Side-chain swaps in a minibinder for 6-carboxy-5,6,7,8-tetrahydropterin synthase

The target was 6-carboxy-5,6,7,8-tetrahydropterin synthase from Actinomycetes. Its site spanned a group of strands, the adjoining loops and one face of a helix. All structures and binding outcomes described here were computed, and none came from an experiment.

Target sequence: MMIEIGGGPFVFSAAHAGLHEGEFEPLHGHTFSVTARLIGGLDEAGMVVDFHLVKDALAAVIAPLRRRTLMPTRPLGGSCWREDDQIFIECGLKRYSLPVQDVVLLPVVNTTTEAIAAYLLQQFLTRIDDDLRIERVELTLSEAPDTAATAAADVPSAEHSVAATSSCETGPRR

Starting minibinder, 81 residues: MEVTVRNDAEMLAALDRLERENPTVKLSASDRALIIQLLEAIRGGDEATFIIKGKDYILPIVFIRRGKAVVVNLEVRPNPQ

On the target, the strands carried Trp81, Arg82, Glu83 and Leu105, the loops Thr73, Arg74 and Pro107, and the helix Tyr119, Gln122, Gln123 and Thr126. The binder met this surface with its second helix and second strand. Each design was compared with the parent, the best sequence up to that point.

The first design put phenylalanine in place of the binder's Ser28, and predicted binding was reduced. This loop serine had only grazed target Arg82, and the variant could not be placed reliably on the target. So faint a contact did not explain the loss.

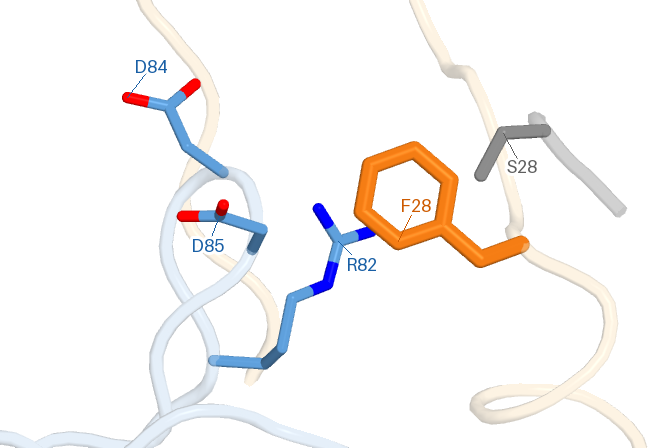
Phenylalanine in place of Ser28 near target Arg82, Asp84 and Asp85, with the old side chain gray, the new one orange and target residues blue. Dashes in these pictures mark polar contacts in a single prediction; the discussion ignores those that don't recur across predictions.

Arginine in place of Lys53, on the binder's second strand, was predicted to be neutral. Both residues lay against target Trp81 and Glu83 and made a backbone-to-backbone hydrogen bond with Arg82. One long, positive side chain apparently served as well as the other, and lysine stayed.

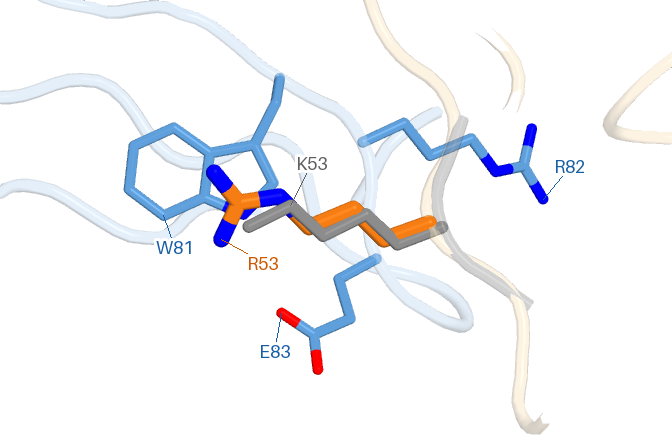
Arginine in place of Lys53, with target Trp81, Arg82 and Glu83.

Lysine in place of Leu38 and tryptophan in place of Glu40, both in the binder's second helix, were together strongly disfavored by the calculation. The leucine had rested on target Leu105, and the glutamate had shared a backbone hydrogen bond with target Gln123. No dependable binding mode remained. A charge against a hydrophobic patch was a plausible cause, but neither swap was tried alone.

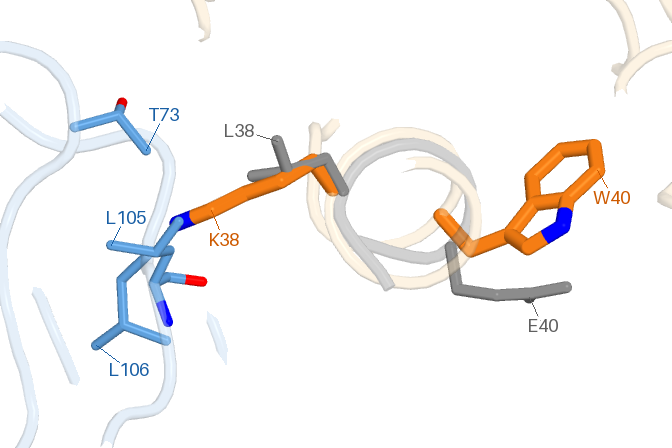
Lysine and tryptophan in place of Leu38 and Glu40, overlaid on the parent's pose, with target Thr73, Leu105 and Leu106.

With phenylalanine in place of Leu74, on the binder's fourth strand, predicted binding was improved, and this design became the parent. Neither residue touched the target consistently, while binder Ala41 lost its packing against target Pro107 and Tyr119. The contacts did not account for the gain, which may have arisen within the binder's own fold.

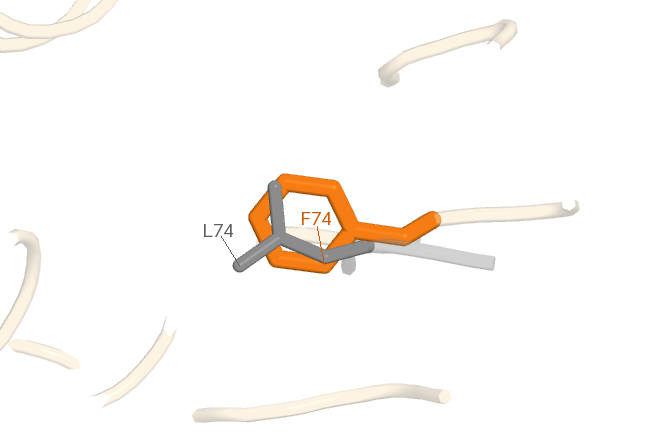
Phenylalanine in place of Leu74, with no target residue near enough to be drawn.

Tyrosine in place of Arg43, in the binder's second helix, had a negative predicted effect. The arginine had brushed target Gln122, Gln123 and Thr126, whereas the tyrosine reached only Gln122. Binder Phe50 also lost contact with target Ile87, suggesting a small shift across the interface.

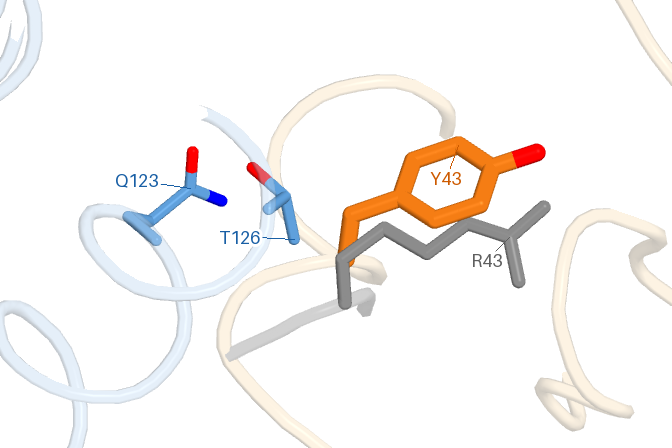
Tyrosine in place of Arg43, with target Gln123 and Thr126.

Methionine in place of the neighboring Ile42 was predicted to be beneficial and was carried forward. Both side chains made only glancing contact with target Pro107, but binder Arg43 now settled against target Thr126, and binder Ala48 against target Thr73. The flexible, unbranched methionine may have let nearby residues sit closer.

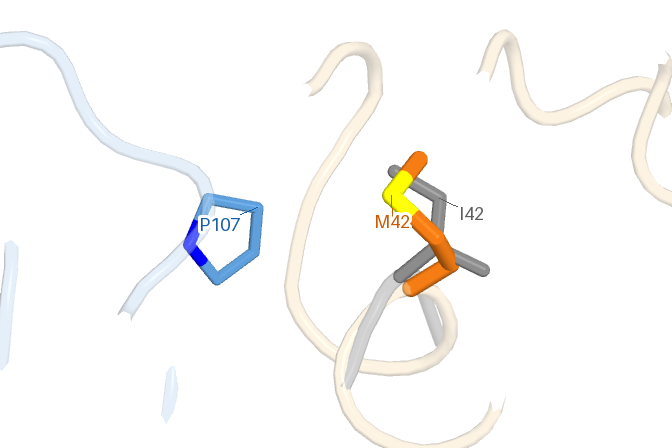
Methionine in place of Ile42, with target Pro107.

The design with glutamate in place of Ala41, in the same helix, was predicted to bind far more weakly. The alanine had lightly touched target Leu105, Pro107, Tyr119 and Gln123, and the variant had no trustworthy placement. This mostly nonpolar recess probably offered neither room nor a countercharge for a carboxylate.

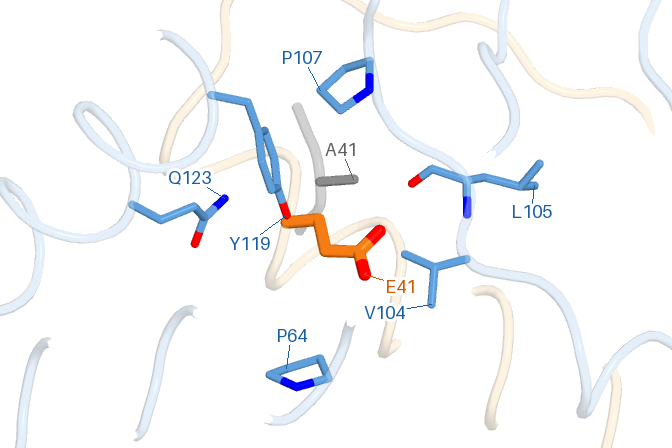
Glutamate in place of Ala41, with target residues including Leu105, Pro107, Tyr119 and Gln123.

Glutamine in place of the binder's Arg43 was disfavored by the calculation. It leaned on target Thr126 as the arginine had, so the contacts left the decline unexplained.

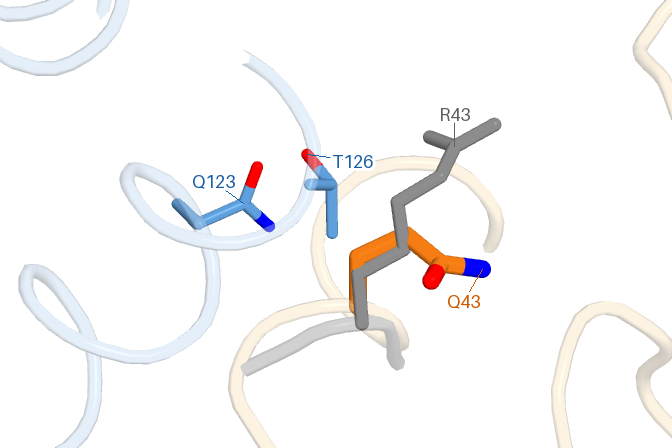
Glutamine in place of Arg43, with target Gln123 and Thr126.

Serine in place of Phe50, on the binder's second strand, was predicted to be highly deleterious. The ring had covered target Cys80, Trp81, Arg82, Ile87 and Leu105, and with serine the binder's position became uncertain. A small hydroxyl-bearing side chain was presumably a poor cover for this largely hydrophobic surface.

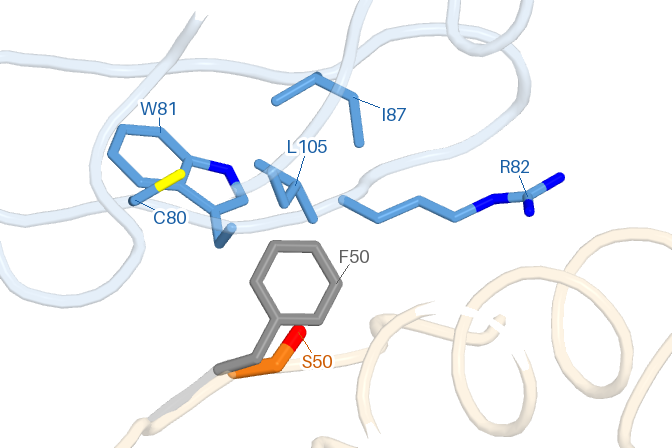
Serine in place of Phe50, overlaid on the parent's pose, with target Cys80, Trp81, Arg82, Ile87 and Leu105.

With glycine in place of Ala48, on the same strand, predicted binding was greatly reduced. The alanine had fitted against target Thr73 and Pro107, while glycine only skimmed Thr73 and Arg74. Binder Ala41 regained its packing on Pro107, which did not compensate. Removing the methyl group likely left a gap and loosened the strand.

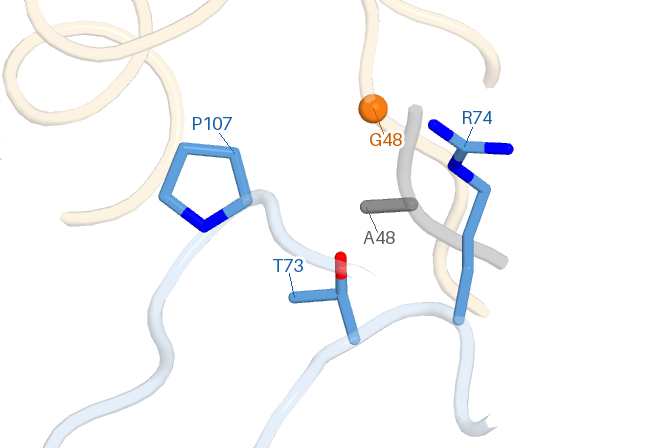
Glycine in place of Ala48, with target Thr73, Arg74 and Pro107.

Glycine in place of Asp31 came with asparagine in place of Gly44, both in the binder's second helix, and the predicted effect was strongly negative. Asp31 had formed a salt bridge with target Arg82, and Gly44 had lain near target Pro107, Tyr119, Gln122 and Gln123. No reliable complex emerged. The lost charge pair, crowding at position 44, or both could have been responsible.

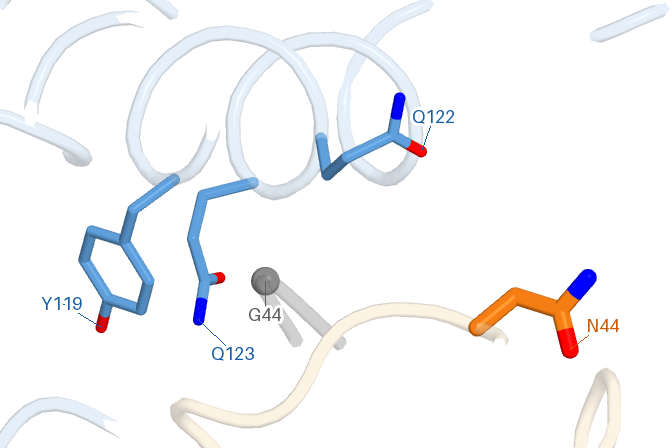
Asparagine in place of Gly44, overlaid on the parent's pose, with target Tyr119, Gln122 and Gln123.

Alanine in place of the binder's Arg43 left predicted binding essentially unchanged, and the parent was retained. Packing against target Thr126 gave way to light contact with Gln122, Gln123 and Thr126. The arginine therefore seemed dispensable, and the penalties for tyrosine and glutamine probably came from what they introduced rather than from the missing charge.

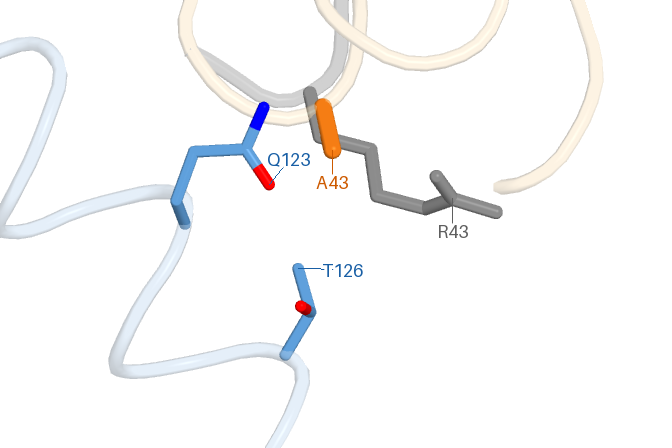
Alanine in place of Arg43, with target Gln123 and Thr126.

The calculation heavily disfavored leucine in place of the binder's Lys53. Where lysine had met target Trp81 and Glu83 and paired with the backbone of Arg82, the variant had no well-defined pose. Since arginine had been tolerated, the position appeared to need a long chain to lie along the tryptophan, with a positive tip near the glutamate.

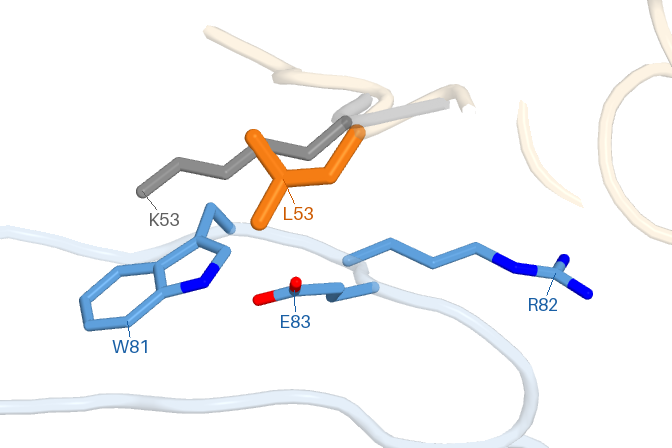
Leucine in place of Lys53, overlaid on the parent's pose, with target Trp81, Arg82 and Glu83.

Aspartate in place of Leu34, in the binder's second helix, sharply reduced predicted binding. The leucine had nestled against target Arg82 and Leu105, and the variant could not be positioned with confidence. Despite the nearby arginine, this spot seemed to call for nonpolar bulk. Aspartate is costly to bury and is also a poor helix former.

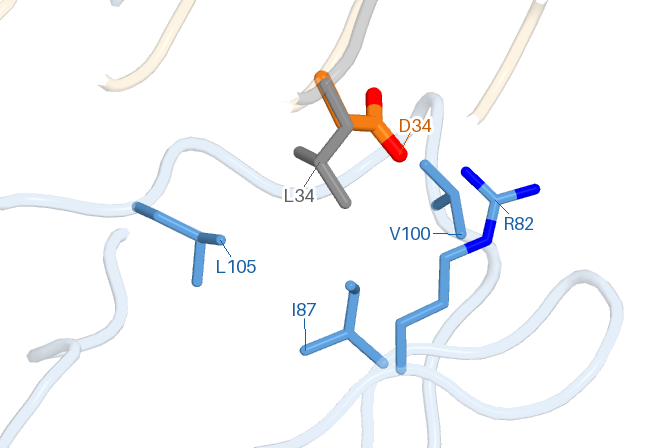
Aspartate in place of Leu34, overlaid on the parent's pose, with target Arg82, Ile87, Val100 and Leu105.

For tyrosine in place of the binder's Gly44, the predicted effect was large and negative. The glycine had sat just within reach of target Pro107, Tyr119, Gln122 and Gln123, and no convincing arrangement was found with tyrosine. The binder and target helices probably approached too closely here to admit a ring.

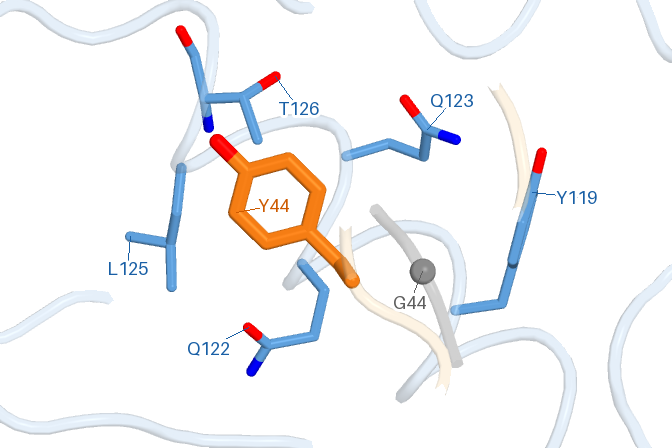
Tyrosine in place of Gly44, overlaid on the parent's pose, with target Tyr119, Gln122, Gln123, Leu125 and Thr126.

The design with leucine in place of the binder's Phe50 was predicted to bind far more tightly and became the parent. The ring's broad contact with target Cys80, Trp81, Arg82, Ile87 and Leu105 shrank to a light touch on Arg82 and Leu105, so contact alone did not explain the gain. Taken with the serine result, this suggested that the position needed a hydrophobic side chain, but that one smaller than phenylalanine let the surrounding interface fit better.

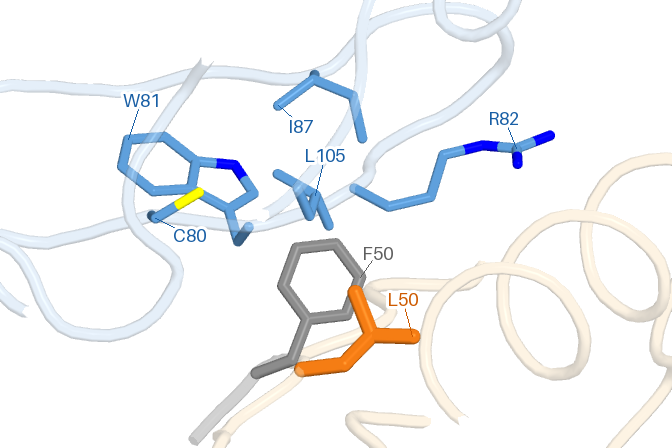
Leucine in place of Phe50, with target Cys80, Trp81, Arg82, Ile87 and Leu105.

Leucine in place of Thr49 and aspartate in place of Pro60, on the binder's second and third strands, were jointly favored by the calculation, and both were kept. The leucine lay against target Arg74, which threonine had scarcely reached. Position 60 made no lasting target contact before or after, though removing a proline can make a strand more regular. The benefit could not be assigned to either swap.

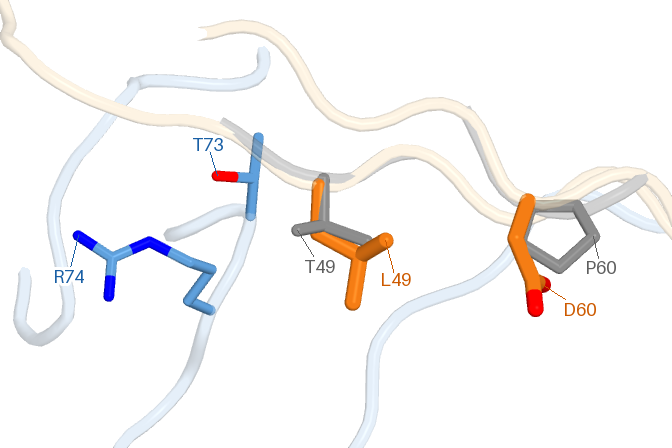
Leucine and aspartate in place of Thr49 and Pro60, with target Thr73 and Arg74.

Histidine in place of the binder's Leu49 was predicted to be neutral, so leucine stayed. Both rested on target Arg74, which implied that this contact did not require a strictly aliphatic side chain.

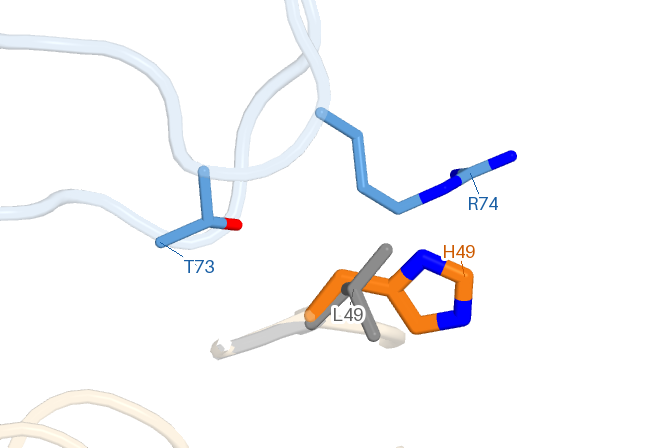
Histidine in place of Leu49, with target Thr73 and Arg74.

The best design overall carried Met42, Leu49, Leu50, Asp60 and Phe74. It was predicted to bind far more tightly than the starting design, and its interface was modelled with confidence.

Final sequence: MEVTVRNDAEMLAALDRLERENPTVKLSASDRALIIQLLEAMRGGDEALLIIKGKDYILDIVFIRRGKAVVVNFEVRPNPQ

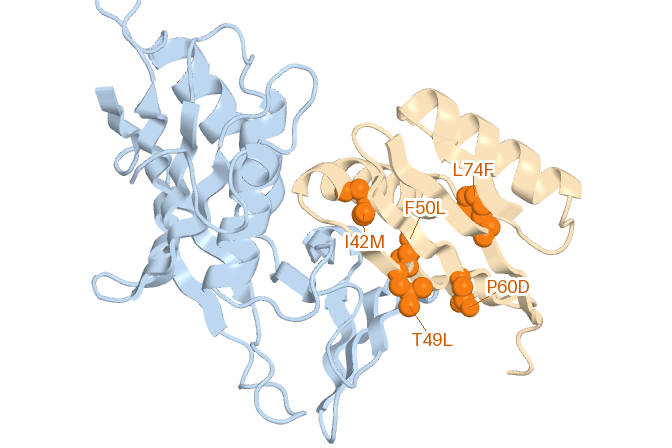
The whole final complex, with the target pale blue, the binder pale orange and the side chains that differ from the start as orange spheres.

The predictions favored a binder that engaged target Arg82 from both a strand and a helix. Binder Ile51 and Lys53 paired with its backbone and lay on target Trp81, while binder Ser30 supplied hydrogen bonds and Asp31 a salt bridge. Binder Leu34 and Leu38 covered the nearby nonpolar surface, including target Val100 and Leu105, and binder Glu40 and Ala41 held target Gln123 through backbone hydrogen bonds.

Among the binder side chains tried, the calculation preferred leucine at 34 and 50, lysine or arginine at 53, alanine at 41 and 48, and glycine at 44. Methionine at 42 and phenylalanine at 74 helped despite little or no target contact. Position 49 accepted leucine or histidine, and position 43 accepted arginine or alanine but fared worse with tyrosine or glutamine. The predictions argued most strongly against acidic residues at 34 or 41, a bulky ring at 44, glycine at 48, serine at 50 and leucine at 53.